Substitutions in a minibinder against a Neolewinella DUF2147 protein

The target was a DUF2147 domain-containing protein from Neolewinella.

Target sequence: MKRLFTLTLLLLPILAFGQWRSDISGSWTGLLLQNEGGFAEQFELYMNLEQIGLSVKGTAYVRLGELQAEMKVSGFQTPDGSWRISELEILRNNKAGLTVAWCLKEYDLRADYRDGELVLTGPWWGNSEYGPCVPGSITLRKRIKVASLFRGENPVDVEPHG

Starting binder sequence: QRKFPKNGMTEEEYEKEFKKERKAHKKEMEPLEKELKELEKKHKKGEASEEEVEKVKQKIKEAWQRNPSMQI

This is the structural model for those sequences.
């Protein structure tokens, strides 16, 4: 009983550390989905995040072919454990010759483990300078940093930078 | 409101319809953006009122709101 309790006590901090100390720092790859009525059903989404305590900062890259934008982001962890992340400004973009307006987005993302991978999922919404955008959802998986992601020489085809 | 591919519509047909939407939006926006730029220059010189500039800005905003699929 006491030795089993001692072993359980050692395991509890490890499990709590893993969940409580799940650091969202790093490179993230996935999809930005847009609900019906939007420009496209899905976009490639990449993020580079640095977490310091309950705060996070970094960059987000959204891409659909030649349509590309890099945004500066910052955010914080809310009391319920989710990450509220805001796109603050467009750092660079390519509208591919289209008459489009970029949305500055808000994300409300939850970090979970799925099949041994850390995943960020949740809704996004936002506005362009002209009004509300068609909202949607985000799914990102944390990727292992690899040099092969820089092949192709296209900034959007490689790992996003902060 | 733009719709994703419907029953019986190929991906190619969908892209053609979407291209028409983009072209129509561009055709609507180009003269409004030119007018705004000219009014803003005049306003800076004291030759146009702030109300005139805001009226064109409102027309532009309304045009974008009619085409929400062009916001990405």
């Amino acid at each position: 009983m006491k030795r089993l309790f001692t072993l359980t006590l050692l395991l509890l901090p490890i499990l709590a550390f893993g969940q409580w100390r799940s650091d969202i720092s790093g490179s993230w790859t996935g999809l930005l989905l847009q609900n019906e009525g939007g420009f496209a059903e899905q976009f490639e989404l990449y993020m580079n995040l640095e977490q310091i305590g309950l705060s996070v900062k970094g960059t987000a890259y959204v891409r659909l072919g030649e349509l590309q934008a890099e945004m500066k982001v910052s955010g914080f962890q809310t009391p319920d454990g989710s990450w509220r992340i805001s796109e603050l400004e467009i750092l660079r973009n390519n509208k591919a010759g289209l008459t489009v307006a970029w949305c500055l987005k808000e994300y409300d993302l939850r970090a979970d483990y799925r099949d041994g991978e850390l995943v960020l999922t949740g809704p996004w919404w936002g506005n362009s300078e002209y009004g509300p955008c068609v909202p949607g959802s985000i799914t990102l998986r944390k990727r292992i940093k690899v040099a092969s992601l820089f092949r192709g020489e296209n900034p959007v085809d490689v790992e996003p930078h902060g | 409101q733009r719709k994703f591919p419907k029953n019986g519509m190929t991906e190619e047909e969908y892209e053609k319809e979407f291209k028409k939407e983009r072209k129509a939006h561009k055709k609507e926006m180009e003269p409004l953006e030119k007018e705004l730029k000219e009014l803003e220059k005049k306003h800076k010189k004291g030759e146009a009122s702030e109300e005139e500039v805001e009226k064109v800005k409102q027309k532009i905003k309304e045009a974008w709101q009619r085409n929400p699929s062009m916001q990405i």

All structures and effects described here were determined by computation and not by experiment.

The first trial combined Phe4His and Ile72Trp, which the model said likely diminished binding greatly. No reliable pose emerged. The binder's Phe4 had packed against target Asn35, Glu36, Ala40 and Glu41, while its C-terminal Ile72 had nestled among target Phe39, Phe43, Leu67, Val100 and Trp102. Histidine may have been too polar, or tryptophan too bulky, but the pairing left the cause open.

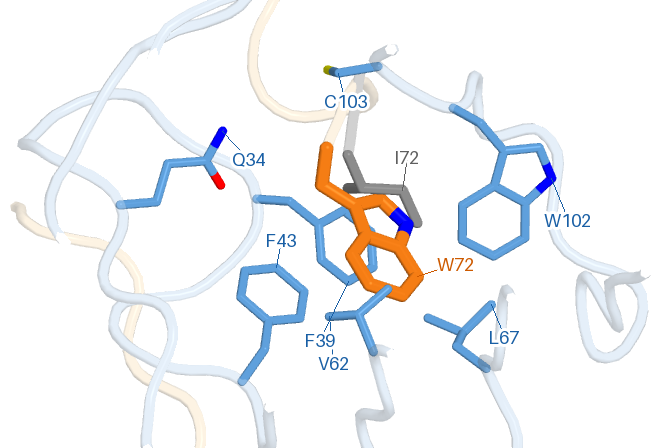
Ile72Trp near target Phe39, Phe43, Leu67 and Trp102, with the old side chain in gray, the new one in orange and target residues in blue. Throughout, dashed lines are the polar contacts of just the one model drawn; the discussion ignores those that don't recur across predictions.

The Ile72Thr variant came next and was predicted to bind far worse, again without a dependable pose. Threonine kept isoleucine's branched shape but was smaller and brought a hydroxyl to a hydrophobic pocket. Its backbone could in principle still have hydrogen-bonded to target Ala101 and Cys103, which suggested that those bonds needed help from a nonpolar side chain.

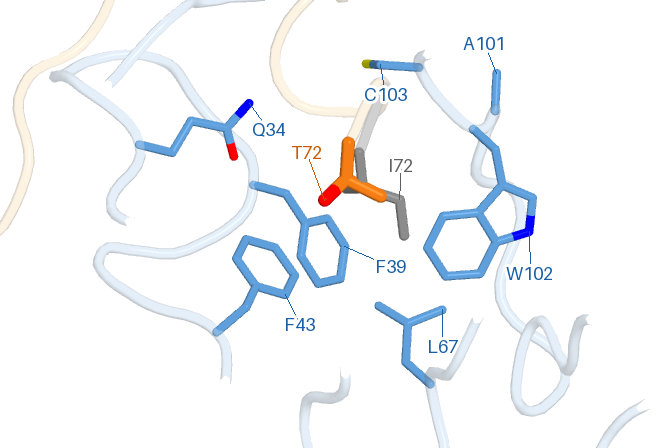
Ile72Thr with target Phe39, Phe43, Leu67, Ala101, Trp102 and Cys103.

Introducing Phe4Arg and Trp64Leu sharply lowered the predicted affinity, and the model could not place the binder with confidence. Trp64, on the binder's second helix, had covered target Thr99, Val100, Ala101 and Tyr130, a broad surface for leucine to span. Arginine might have seemed suited to the target glutamates beside Phe4, but any attraction was evidently not enough to offset removing both rings.

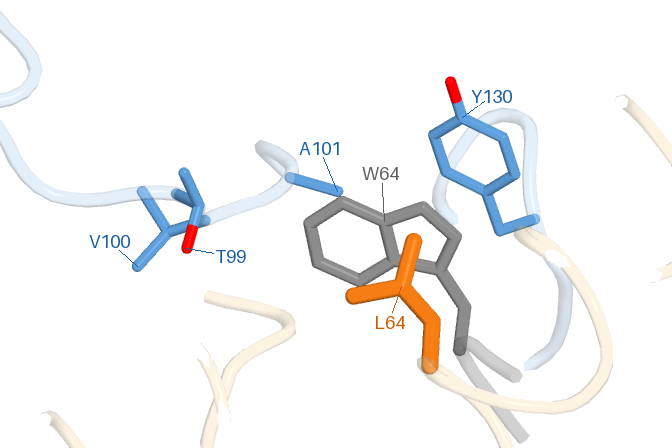
Trp64Leu with target Thr99, Val100, Ala101 and Tyr130.

Phe18Ile and Met29Lys, both in the binder's first helix, were expected to lower affinity severely. Phe18 had rested on target Phe39 and Met29 on target Thr99, and the variant had no trustworthy pose. Either losing the contact between aromatic rings or placing a charge at a packing position could have been responsible.

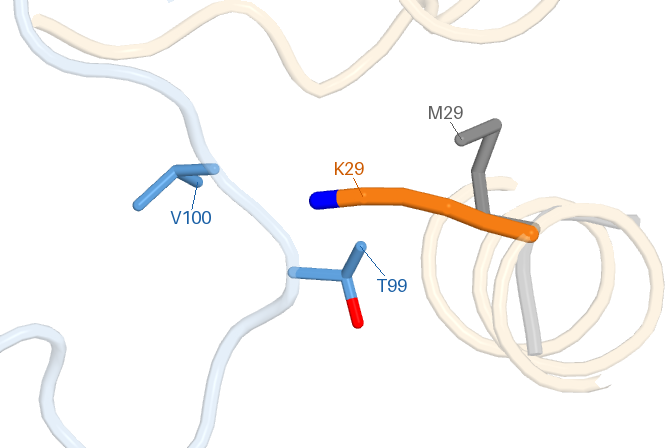
Met29Lys beside target Thr99 and Val100, with the variant laid onto the earlier design's pose.

Lys16Ala, also in the first helix, made the binder bind far better in the model, and this variant replaced the starting design as the incumbent. Neither lysine nor alanine made steady contact with the target, so the contacts did not explain the gain. Alanine favors helices and may have steadied the binder's own fold.

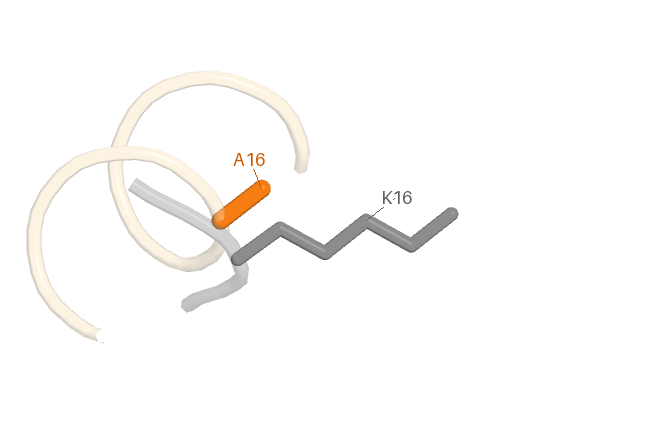
Lys16Ala, with no target residue close enough to be drawn.

In predicted binding, the Met70Phe variant was impaired. Position 70, in the binder's C-terminal loop, kept its backbone hydrogen bond to target Ala101. The new ring added packing on target Phe39, and the binder's His25 gained a hydrogen bond to the backbone of target Thr99. These additions did not account for the decline, and the incumbent kept its methionine.

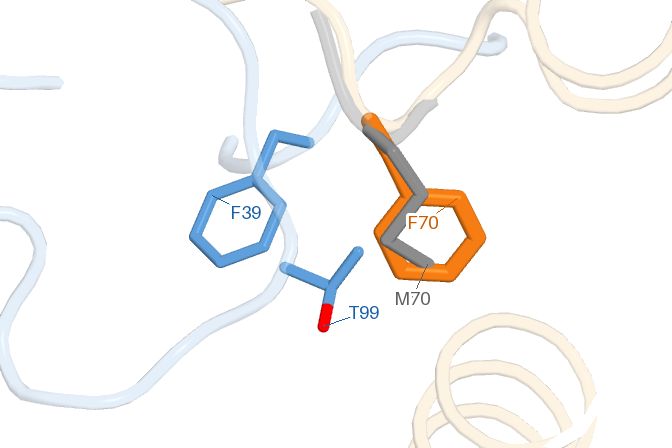
Met70Phe with target Phe39 and Thr99.

His25Ser with Gln71Asn, according to the model, likely diminished binding by a wide margin and left no credible pose. The binder's His25 had packed on target Thr99, while Gln71 had hydrogen-bonded to target Ser128 and, through its backbone, to target Gln34. Both replacements were shorter and may have fallen short of their partners.

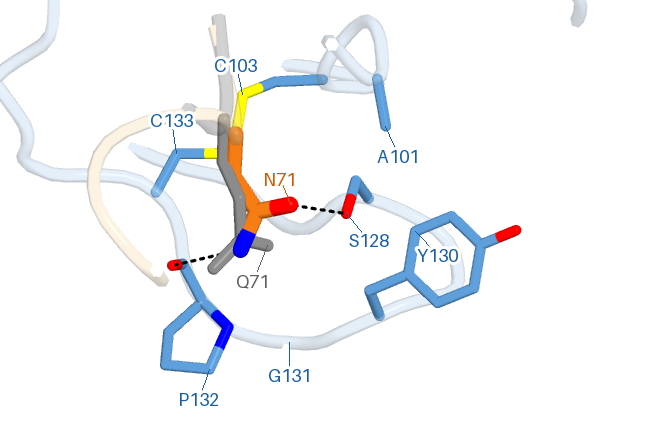
Gln71Asn with target Ser128, Tyr130, Gly131 and Cys133.

The variant carrying Lys3Glu and Phe4Leu was predicted to bind much worse, and its placement was uncertain. The binder's Lys3 had only grazed target Glu41, but Phe4 had lain across target Gln34, Asn35, Glu36, Ala40 and Glu41. Glutamate may have been repelled by this acidic stretch, and leucine lacked a flat face to lay against it.

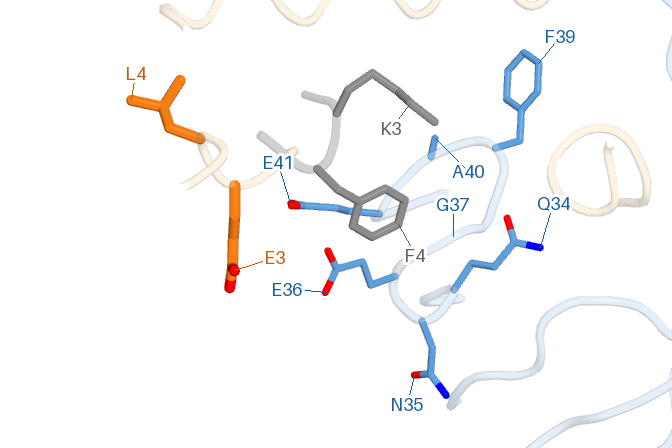
Phe4Leu and Lys3Glu with target Gln34, Asn35, Glu36, Ala40 and Glu41, the variant laid onto the earlier design's pose.

Introducing Arg22Met and Gln71Met raised the predicted affinity, and both joined Ala16 in the incumbent. Arg22, on the binder's first helix, had only brushed target Phe39 and Leu98, whereas Met22 packed on Phe39, as the binder's Arg2 now did too. Met71 traded the hydrogen bond to target Ser128 for packing on Ser128 and Cys133, keeping its backbone bond to target Gln34. Flexible nonpolar side chains appeared to suit these surfaces, though neither substitution could be credited alone.

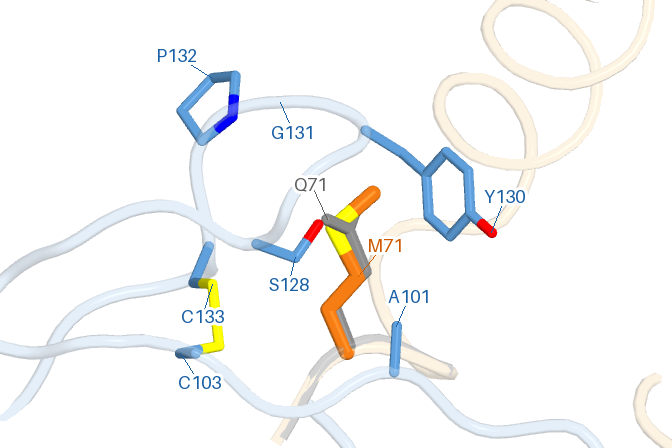
Gln71Met with target Ser128, Tyr130, Gly131 and Cys133.

Ile72Ala in the binder was expected to lower affinity drastically, and no convincing pose was found. A lone methyl group would have left much of the pocket around target Phe39, Phe43, Leu67, Val100 and Trp102 empty. Together with the threonine result, this suggested that the position needed bulk as well as nonpolar character.

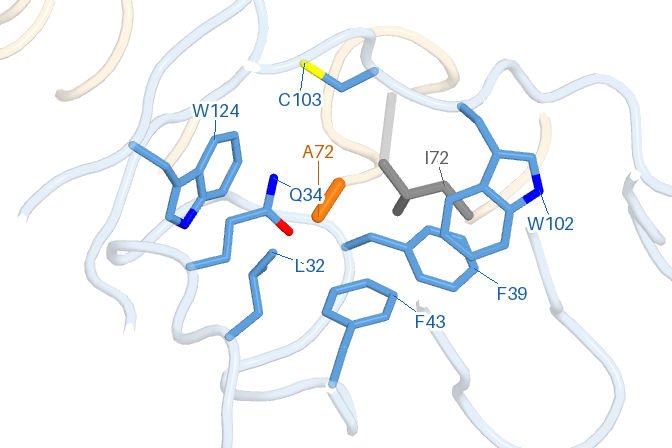
Ile72Ala with target Phe39, Phe43, Trp102 and Cys103.

Met29Ile and Trp64Tyr together made the binder bind better in the model, and both entered the incumbent. Ile29 packed on target Thr99 as methionine had. Tyr64 kept target Val100, Ala101 and Tyr130 but no longer reached Thr99. The binder also lost a hydrogen bond from Arg2 to the backbone of target Phe39, and the packing of Met71 on target Cys133. The contacts therefore did not explain the gain, though they suggested that a smaller aromatic ring could cover the important part of this patch.

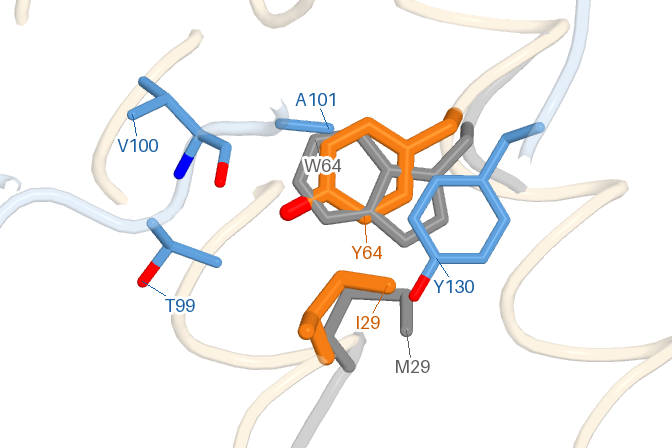
Trp64Tyr and Met29Ile with target Thr99, Val100, Ala101 and Tyr130.

For the Arg2Lys and Lys26Val variant, computed binding was heavily impaired. Lys2, in the binder's N-terminal loop, kept the backbone hydrogen bond to target Glu41 but lost arginine's packing on target Phe39. On the first helix, Val26 scarcely reached target Thr99, where lysine had packed. New contacts from binder His25, Met70 and Met71 did not compensate. Arginine's flat guanidinium group and lysine's long chain may have been useful as packing surfaces.

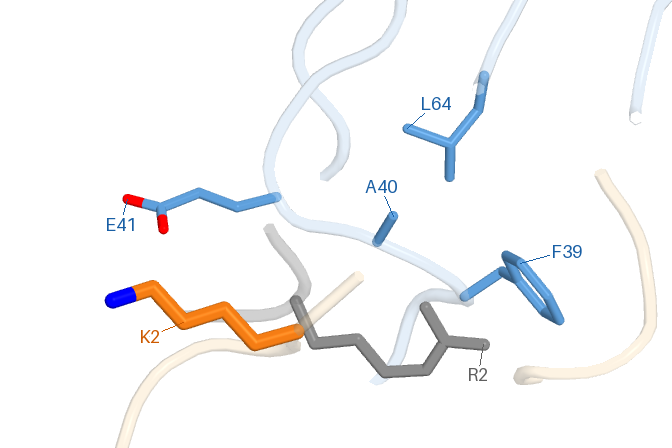
Arg2Lys with target Phe39, Ala40, Glu41 and Leu64.

From what the model said, Phe4Tyr with Phe18Val likely diminished binding. Tyr4 still packed on target Glu36 and Glu41 and formed a hydrogen bond to the backbone of target Gly38, but gave up packing on Gln34, Asn35, Gly38 and Ala40. Val18 hardly met target Phe39, and the binder's Arg2 lost that contact too. Binder Met70 and Met71 picked up target Phe39 and Gly131 respectively, but the new contacts apparently did not repay the lost packing.

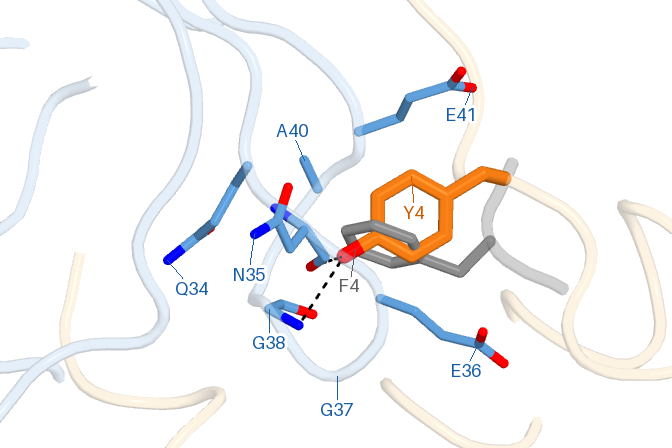
Phe4Tyr with target Gln34, Asn35, Glu36, Gly38, Ala40 and Glu41.

The variant with Ile29Val and Ser69Leu was predicted to bind worse. Val29 still packed on target Thr99, and Leu69, in the C-terminal loop, on target Gly38. Binder Met70 and Met71 again gained contacts, while Arg2 lost target Phe39 and Phe4 lost target Gln34 and Asn35. One or both substitutions may thus have unsettled the binder's N-terminal loop indirectly.

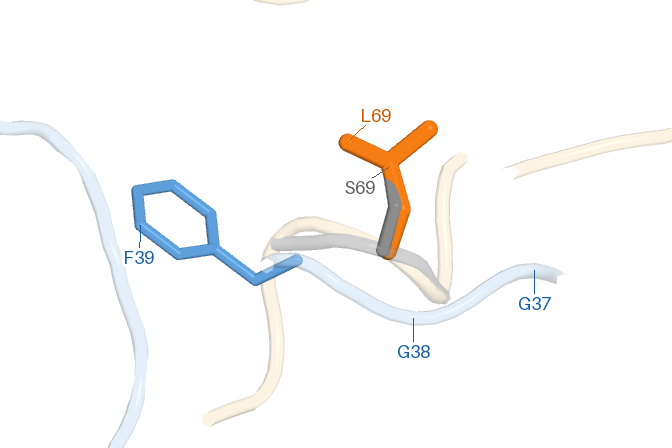
Ser69Leu with target Gly37, Gly38 and Phe39.

Introducing Ser69Arg and Ile72Val kept the predicted affinity about the same, so the incumbent stood. Val72 retained target Phe39, Val100 and Trp102 and both backbone hydrogen bonds, but no longer reached target Phe43 or Leu67. Arg69 stayed on target Gly38 and added a backbone hydrogen bond with target Phe39, while binder Met71 gained target Gly131; these gains may have masked a loss. Valine is close to threonine in shape, so its tolerance here hinted that polarity had been threonine's problem, although the rest of the binder had since changed.

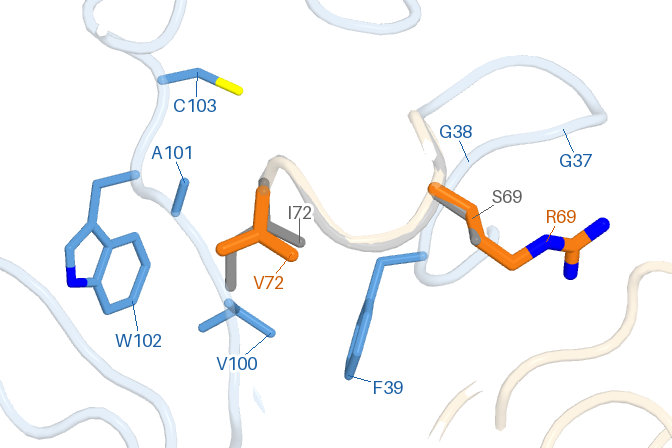
Ile72Val and Ser69Arg with target Gly38, Phe39, Val100 and Trp102.

Tyr64Ile and Pro68Met in the binder were expected to lower affinity steeply, and the model settled on no firm pose. Isoleucine removed the ring that had covered target Val100, Ala101 and Tyr130. Pro68 had made only glancing contact with target Gly37 and Val134, but its rigidity may have helped position the binder's C-terminal loop.

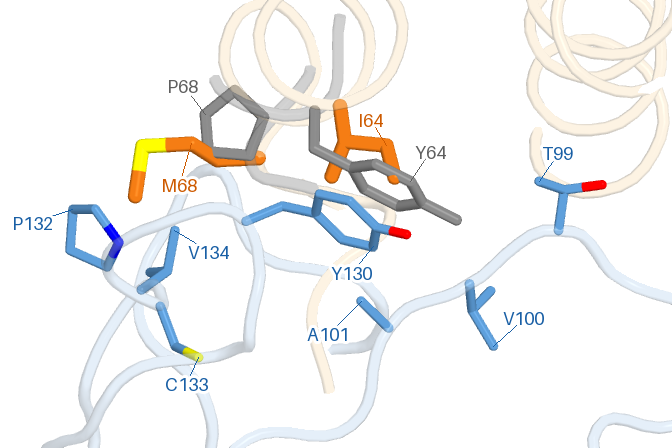
Tyr64Ile and Pro68Met with target Val100, Ala101, Tyr130 and Val134.

Tyr64Met with Met70Tyr made the binder bind far worse in the model. Met64 held only target Tyr130, losing Val100 and Ala101. Tyr70 kept the backbone bond to target Ala101 and added packing on target Phe39 and Val100. Binder Arg2, Met22 and His25 also gained contacts, while Lys26 lost target Thr99. The outcome fitted earlier signs that a ring was useful at position 64 and unhelpful at 70.

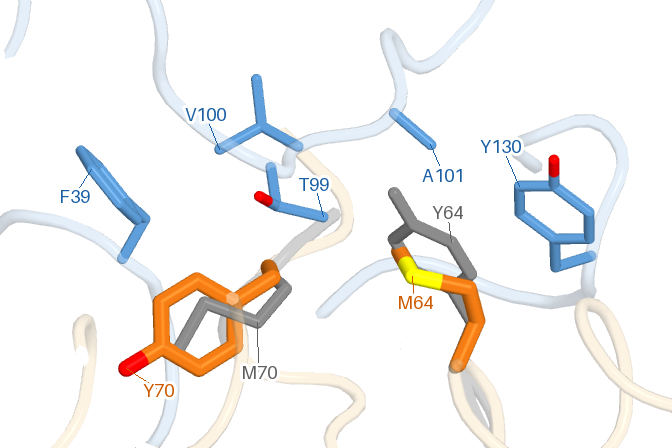
Tyr64Met and Met70Tyr with target Phe39, Val100, Ala101 and Tyr130.

The best design overall carried Lys16Ala, Arg22Met, Met29Ile, Trp64Tyr and Gln71Met. It was predicted to bind far better than the starting design, with a confidently modelled interface.

Final binder sequence: QRKFPKNGMTEEEYEAEFKKEMKAHKKEIEPLEKELKELEKKHKKGEASEEEVEKVKQKIKEAYQRNPSMMI

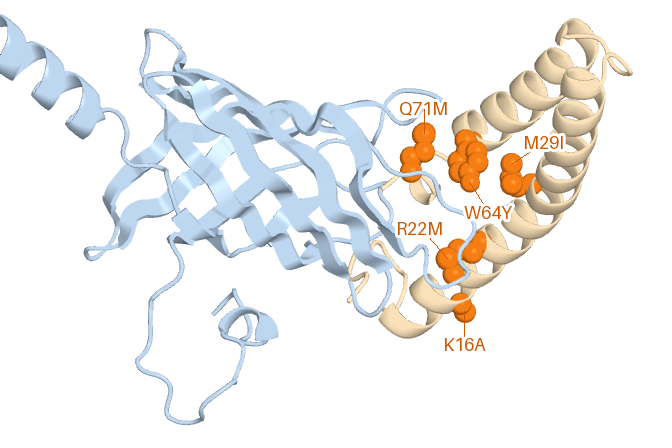
The final complex, with the target in pale blue, the binder in pale orange and side chains that differ from the start as orange spheres.

The predictions favored a branched, nonpolar residue at binder position 72, filling the pocket of target Phe39, Phe43, Leu67, Val100 and Trp102 while its backbone bonded to Ala101 and Cys103. Isoleucine served, valine was tolerated alongside Arg69, and alanine and threonine were each strongly disfavored. Next to it, the predictions favored methionine at 71, against target Ser128 and Tyr130, and methionine over an aromatic ring at 70.

Other preferences came mostly from paired substitutions and were less certain. The model favored an aromatic residue at binder position 64, over target Val100, Ala101 and Tyr130, and phenylalanine at 4, against the target stretch from Gln34 to Glu41. Target Phe39 was best served by binder Arg2, Phe18 and Met22, and target Thr99 by binder His25, Lys26 and Ile29. Binder Ile60, Lys61 and Gln65 also engaged target Tyr130 but were never varied. Away from the interface, alanine was favored at binder position 16.

Overall, the predictions favored well-fitted aromatic and nonpolar packing supported by backbone hydrogen bonds. They argued against aliphatic side chains at binder positions 4, 18 and 64, against short ones facing target Thr99, and against adding bulk merely to make more contacts.